The target is a bacterial cobalamin B12-binding domain-containing protein, possibly a single domain of it.

Target sequence: MRVLVAKVGLDGHDRGAKVVTQMLREAGMEVTYLGIHQTCEAIVEAAIQEDVDVLGLSSLGGGHLVYTRTIIELLREKGAGDTPVVVGGTLPVEDIPALEAMGVRAVFPAGSLMTDIVREIRRLAPGPADPA

Starting minibinder, 73 residues: PSPAEIARQERLFEEIYDPYADLFEDVMDGIGTRAERLRRLRRVEEHAREIREENYKESFEQHFAFLRRLINR

Folding the sequences together gives this model.
């Protein structure tokens, strides 16, 4: 299964995203990490080009609601709206309902368990005979 | 727990995560002997014993076990 991990905006702290990327790879997933400072458009284009099963967004600081909404809207506009989007990293717990309302399928705040992250991402992927 | 204790646990998580992530990156880059890496990991594990927030404790236990497997590969 293919997963794209990306950091949006000006957040230059990518160590958690690198750890998660390696963890998912060790779990047998094909993971592309785009690096830091990606635009929403670049992330969506990469997700479509790679035909990813899941798009993972790493902590975005104060802009996470706006950037995540933009990415989900772009995915829908380009015919990839069924692509599951997950969000992880440092984010206020009170923002989780807003993320879910815009269509985020799972949120992994700081301290989330590796086993939970792997399990949820596997569940969201469109596997063989997987009901969407 | 009080708001001050919650904030203290969040800061402590970050203080421990930084050297853990540095070690992780060095391991991926082939830097250090196995013994040096294990020594650095033990120091981070010792610092993590100060954590009281149960989710942070369990998260670090998983991180440390994961990195130990990579070091010993």
């Amino acid at each position: 299964m293919r997963v794209l991990v990306a950091k949006v905006g000006l957040d230059g702290h990518d160590r958690g995203a690198k750890v998660v990327t390696q963890m998912l790879r060790e779990a047998g997933m094909e993971v592309t990490y785009l690096g830091i400072h990606q635009t929403c458009e670049a992330i969506v284009e990469a997700a479509i080009q790679e035909d990813v099963d899941v798009l993972g967004l790493s902590s975005l600081g104060g802009g996470h609601l706006v950037y995540t909404r933009t990415i989900i809207e772009l995915l829908r506009e380009k015919g990839a709206g069924d692509t599951p989007v997950v969000v992880g990293g440092t984010l206020p717990v009170e923002d989780i309902p807003a993320l879910e309302a815009m269509g985020v399928r799972a949120v992994f705040p700081a301290g989330s368990l590796m086993t939970d992250i792997v399990r949820e991402i596997r569940r969201l992927a469109p596997g063989p005979a997987d009901p969407a | 727990p009080s708001p001050a204790e919650i904030a203290r646990q969040e800061r402590l998580f970050e203080e421990i995560y930084d050297p853990y992530a540095d070690l992780f990156e060095d391991v991926m880059d082939g830097i250090g002997t196995r013994a040096e890496r294990l020594r650095r990991l033990r120091r981070v594990e010792e610092h993590a014993r100060e954590i009281r927030e149960e989710n942070y404790k369990e998260s670090f236990e998983q991180h440390f076990a994961f990195l130990r497997r990579l070091i010993n590969r």

All structures and outcomes here are model predictions, not experimental measurements.

Round 1 tries F13I/Q62E on the starting design, the initial baseline. Binder F13, in helix 1, rests on target G111. Binder Q62, in helix 3, lies against target L113, M114 and T115, hydrogen bonding to the latter two. Predicted complex formation suffers a large loss, and the baseline stays. The variant has no reliable pose. Glutamate lacks glutamine's amide donor and isoleucine lacks a flat ring, so either edit could be responsible.

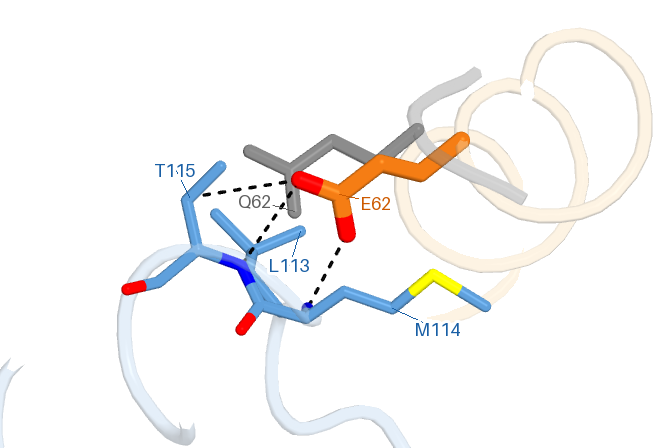
Q62E beside target L113, M114 and T115, with the old side chain gray, the new one orange and target residues blue. These views use one predicted model apiece and draw its polar contacts as dashes; the text counts only contacts that most of the models share.

Round 2 tries E58L/R73E. Binder E58, in helix 3, leans on target L113, and the binder's terminal R73 forms a salt bridge with target E26. With these edits, predicted affinity falls, and both are dropped. L58 only grazes L113, E73 has no stable partner, and binder L70 loses E26. Repulsion between E73 and E26 is plausible, though the edits are not separated.

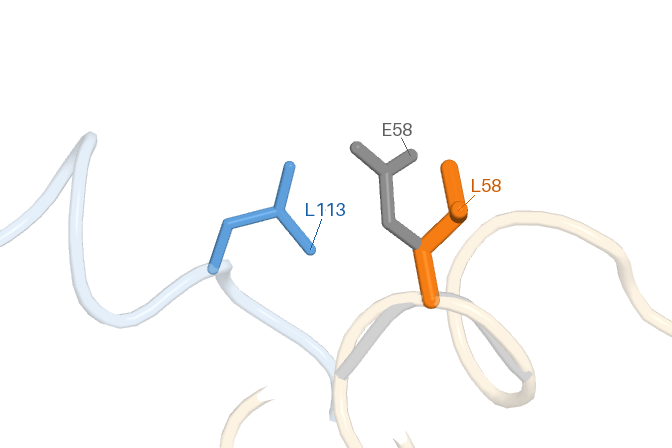
E58L beside target L113.

Round 3 tries F24Y, adding a hydroxyl to a helix 1 ring that sits against target V19 and Q22. Introducing it sharply decreases computed affinity, so F24 stays. No dependable pose emerges. The site may lack the room or the hydrogen-bond partner that a hydroxyl needs.

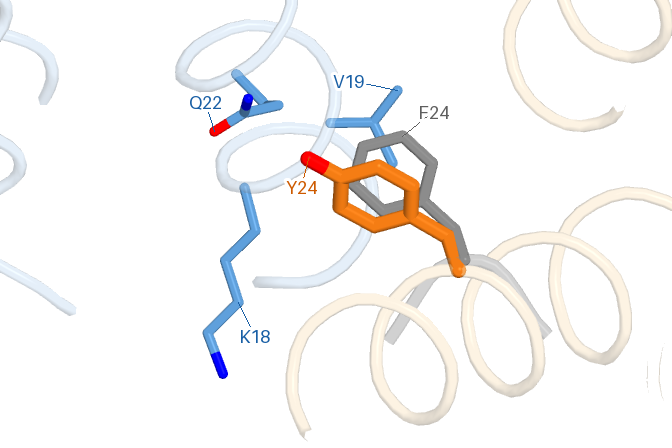
F24Y with target K18, V19 and Q22.

Round 4 tries Y17L in helix 1, where the tyrosine covers target G16. This makes for a worse predicted binder and is set aside. The leucine's contacts are uncertain. Glycine leaves the target's backbone exposed, and a flat ring may cover it better than a branched side chain does.

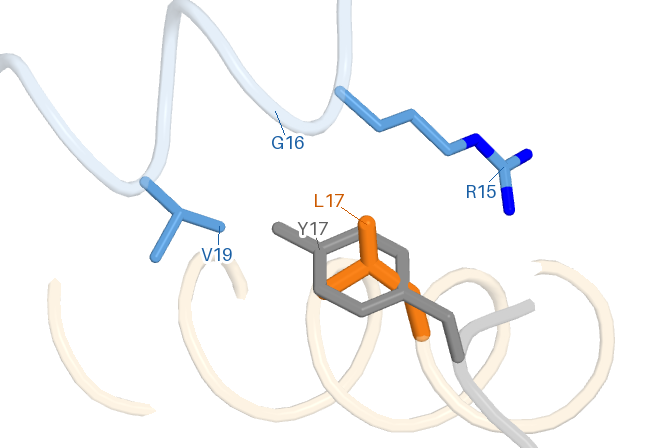
Y17L with target R15, G16 and V19.

Round 5 tries N55F in helix 3, where the asparagine just brushes target G111 and L113. Modelled binding comes out weaker than the baseline's, and N55 stays. F55 settles against target G111 and S112, binder D18 gains a backbone hydrogen bond to target R15, and binder F24 reaches target K18. Binder E25 also comes close to target D14. Those like charges might offset the gains, but the contacts do not clearly explain the result.

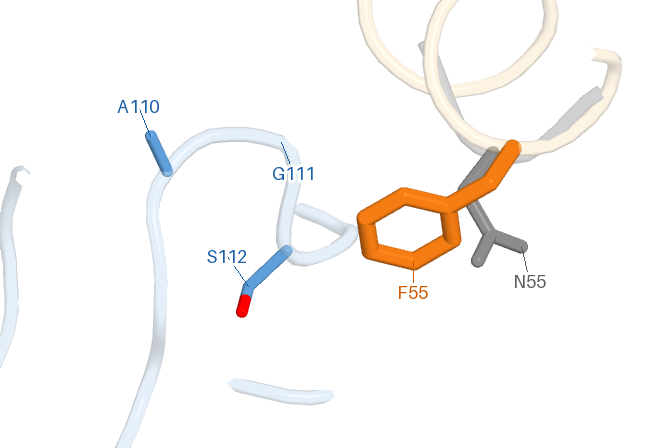
N55F with target A110, G111 and S112.

Round 6 tries Y20E/D22K in helix 1. Binder Y20 lies on target V19, and binder D22 pairs with the positive charge of target R15. The swap is predicted to leave a much weaker binder and is discarded. No trustworthy pose is found. A carboxylate beside nonpolar V19 and a lysine beside R15 could each be costly.

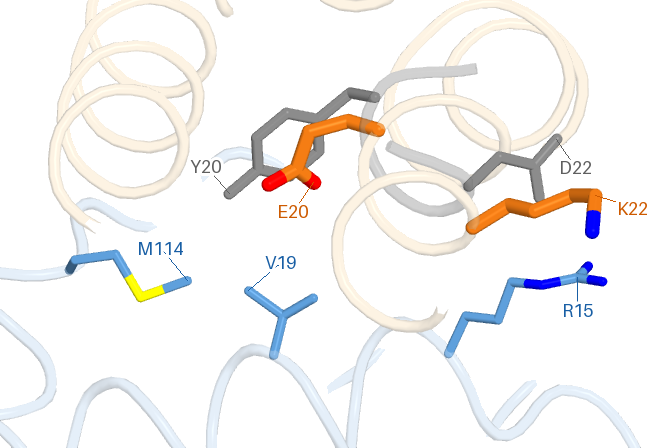
Y20E and D22K with target R15, V19 and M114.

Round 7 tries S59G in helix 3. The serine touches target G111 and hydrogen bonds to the backbone of target S112. The predicted consequence for complex formation is a large loss, so S59 stays. The variant cannot be placed with confidence. Glycine may loosen the helix and leave a gap against the target loop.

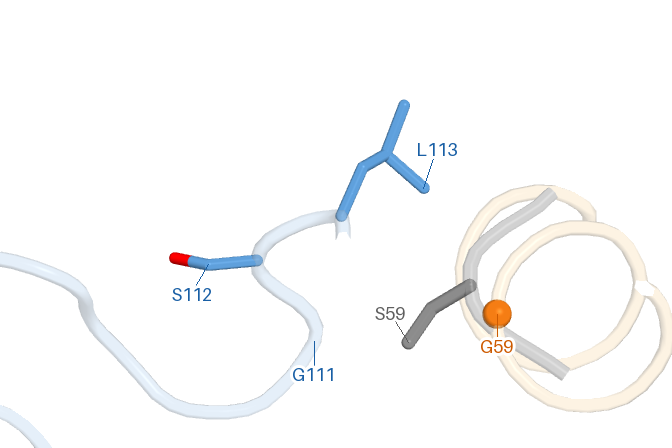
S59G with target G111, S112 and L113.

Round 8 tries E58I/F66Q in helix 3. Binder E58 contacts target L113, while binder F66 nests among target Q22, M23, E26 and M114. Expected affinity falls steeply, and neither edit is kept. The pose is unresolved. A polar amide probably replaces a ring poorly between methionines, although E58I may contribute.

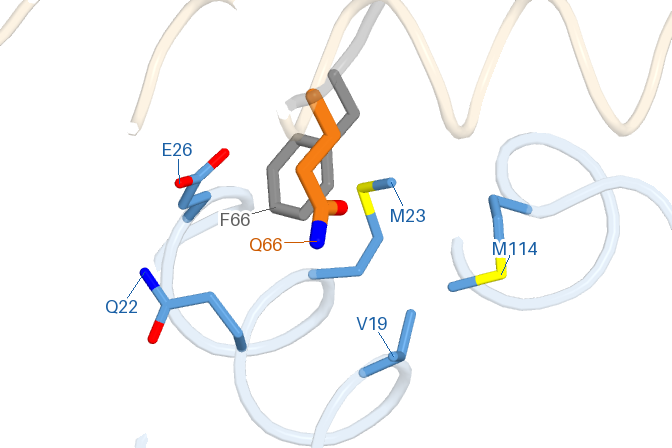
F66Q with target V19, Q22, M23, E26 and M114.

Round 9 tries Y17S/Y20W, shrinking the binder residue on target G16 and enlarging the one on target V19. Introducing the pair decreases predicted affinity, and the baseline holds. New contacts cannot be assigned. A cost for losing the ring at 17 would agree with Y17L, but the tryptophan's own effect is unknown.

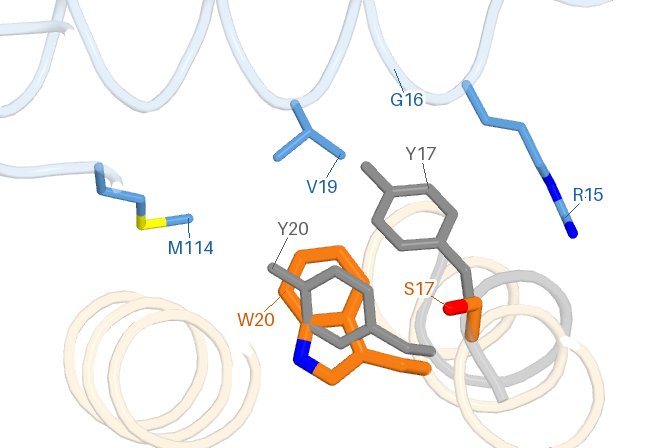
Y17S and Y20W with target R15, G16, V19 and M114.

Round 10 tries Y17F/A21T in helix 1, where binder Y17 meets target G16 and binder A21 meets target R15. The pair makes for a better predicted binder and becomes the baseline. F17 and T21 keep those partners, and binder F24 adds contact with target K18. Phenylalanine may preserve the flat cover over G16 while threonine offers R15 more surface, but neither edit can be credited alone.

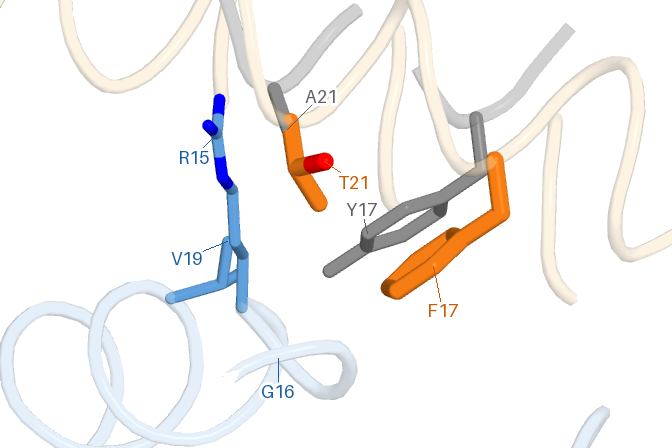
Y17F and A21T with target R15, G16 and V19.

Round 11 tries F13L/F66R. Binder F13 sits on target G111, and binder F66 among target Q22, M23, E26 and M114. Computed binding comes out far weaker than the baseline's, and both edits are dropped. No convincing pose remains. Arginine could in principle pair with E26, but its charge probably suits the methionines poorly. Removing the ring at 13 may also hurt.

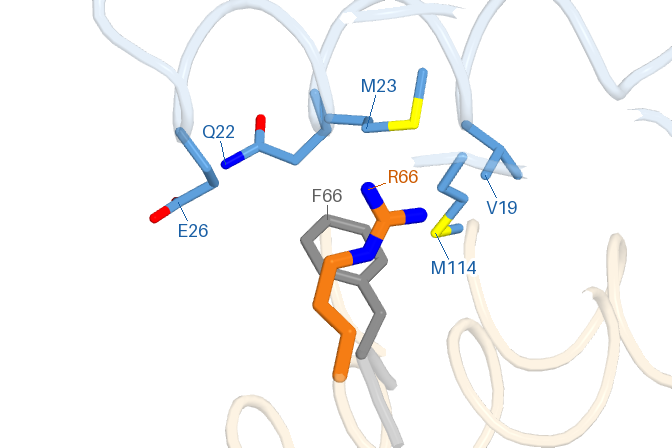
F66R, laid onto the earlier design's pose, with target V19, Q22, M23, E26 and M114.

Round 12 tries F13Y, adding a hydroxyl to the ring over target G111. Swapping it in is predicted to leave a stronger binder, and it joins the baseline. Y13 still rests on G111, while binder S59 loses its hydrogen bond to target S112, suggesting that this bond is dispensable. A ring with a polar tip may suit the exposed loop, but no new contact explains the gain.

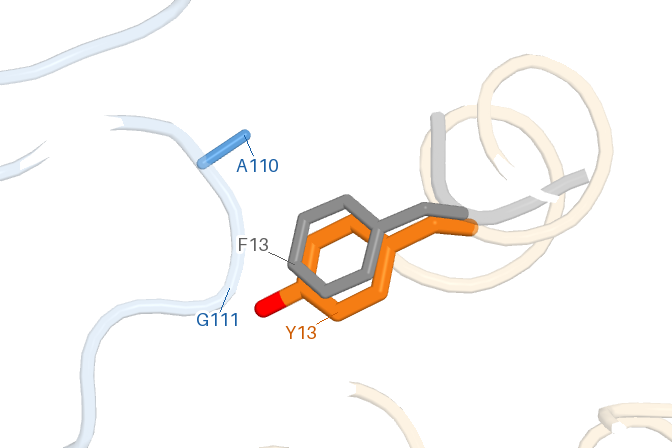
F13Y with target A110 and G111.

Round 13 tries E14L/D22V, replacing acidic residues in helix 1. Binder E14 skims target T90, and binder D22 by now has only marginal contact with target R15. Predicted complex formation gains, and both edits enter the baseline. V22 presses against R15, while L14 only brushes target T90 and A110. Binder Y13 extends onto A110 and binder T21 hydrogen bonds to R15, though binder F17 leaves target G16. Nonpolar contact along the arginine may be worth more than a loose charge pair, but the share of each edit is unknown.

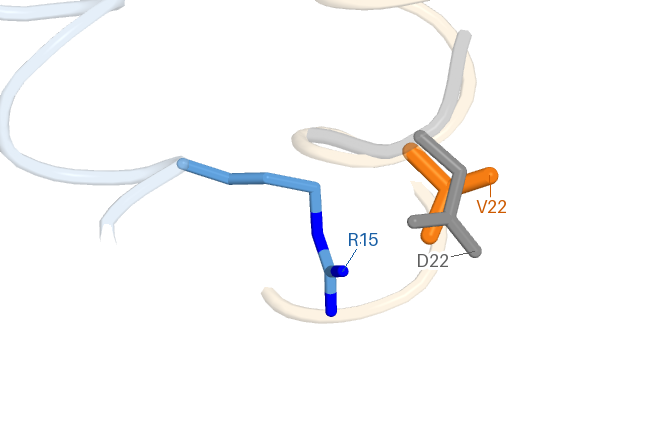
D22V beside target R15.

Round 14 tries Q62I/F66Q. Binder Q62 hydrogen bonds to the backbone of target M114 and T115 and to the T115 side chain, and binder F66 occupies the neighbouring patch around target M23 and M114. Modelled affinity falls a long way, and the baseline stands. The variant has no well-defined pose. Isoleucine's side chain cannot make those bonds and glutamine offers less nonpolar surface than a ring, so both edits may contribute.

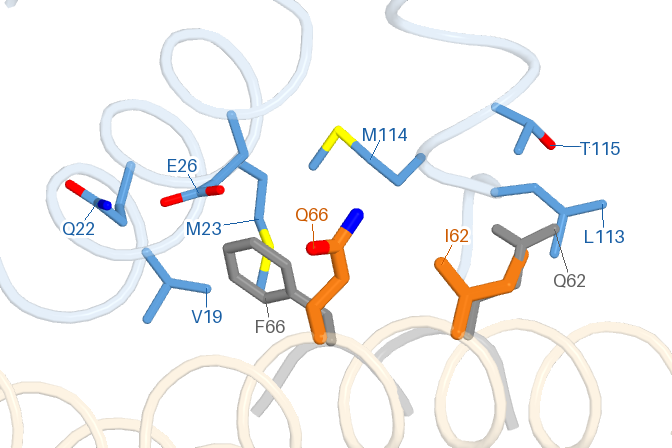
Q62I and F66Q with target V19, Q22, M23, E26, L113, M114 and T115.

Round 15 tries F24L/F66L. Binder F24 spans target K18, V19 and Q22, and binder F66 contacts target Q22, M23, E26 and M114. Introducing the leucines greatly decreases predicted affinity, so both rings stay. L24 retains only V19, and L66 keeps all its partners but Q22. Hydrophobic character alone seems insufficient, and at least one site probably needs the reach of a ring.

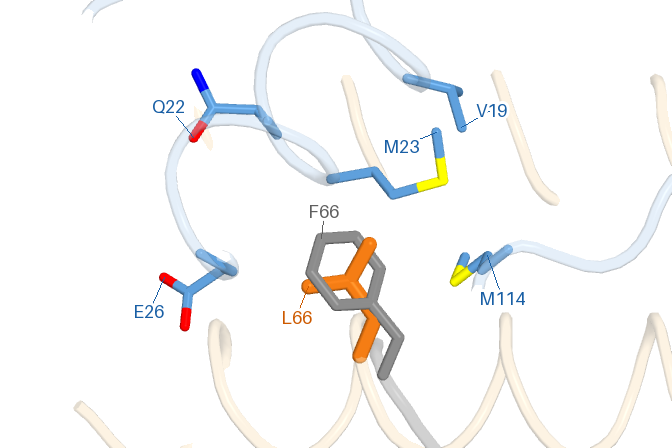
F66L with target V19, Q22, M23, E26 and M114.

Round 16 tries D18E, lengthening a helix 1 side chain that forms a salt bridge with target R15. This makes for an essentially unchanged binder in the prediction, and D18 stays. E18 makes no lasting target contact, which suggests that the bridge contributes little.

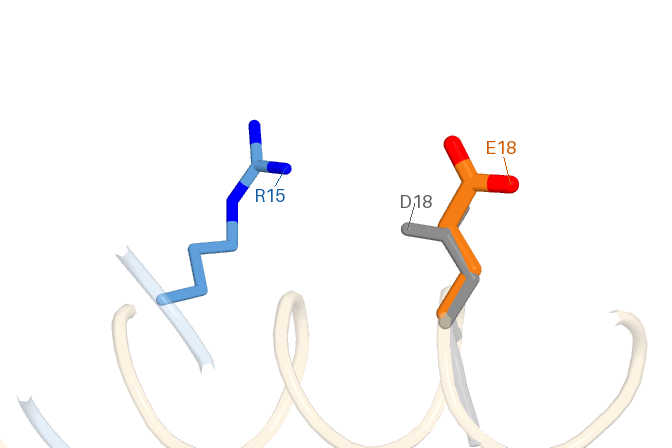
D18E beside target R15.

The best design overall comes from round 13 and carries F13Y/E14L/Y17F/A21T/D22V. It is predicted to bind far better than the start, with a confidently modelled interface.

Final sequence: PSPAEIARQERLYLEIFDPYTVLFEDVMDGIGTRAERLRRLRRVEEHAREIREENYKESFEQHFAFLRRLINR

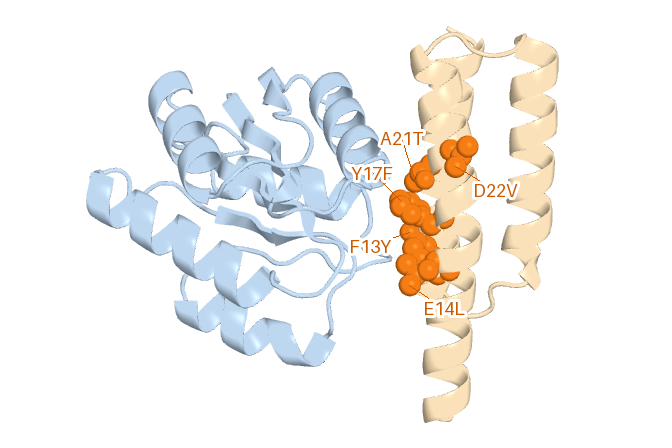
The whole final complex, with the target pale blue, the binder pale orange and side chains that differ from the start as orange spheres.

The predictions favor a binder whose helices 1 and 3 cover the target helix from R15 to E26 and the target stretch from A110 to T115. Phenylalanines are preferred at binder 24, against target K18, V19 and Q22, and at binder 66, against target M23 and M114. Binder 62 appears to need glutamine's hydrogen bonds to the target backbone, although positions 62 and 66 are only edited alongside others. Binder 59 does much better with serine than glycine.

Flat rings are favored near the target's glycines: tyrosine at binder 13, and an aromatic at binder 17, even though its G16 contact is absent from the final model. Binder Y20 remains over target V19. Around target R15, the best design uses threonine at binder 21 and valine at 22, each introduced with another edit, while the salt bridge from binder 18 looks optional.

The predictions argue against a hydroxyl on binder 24, leucine at 17, phenylalanine at 55 and glycine at 59. Less certainly, since the edits come in pairs, they also disfavor removing the rings at binder 13, 24 and 66, putting a charge against target V19, and placing like charges beside target R15 or E26.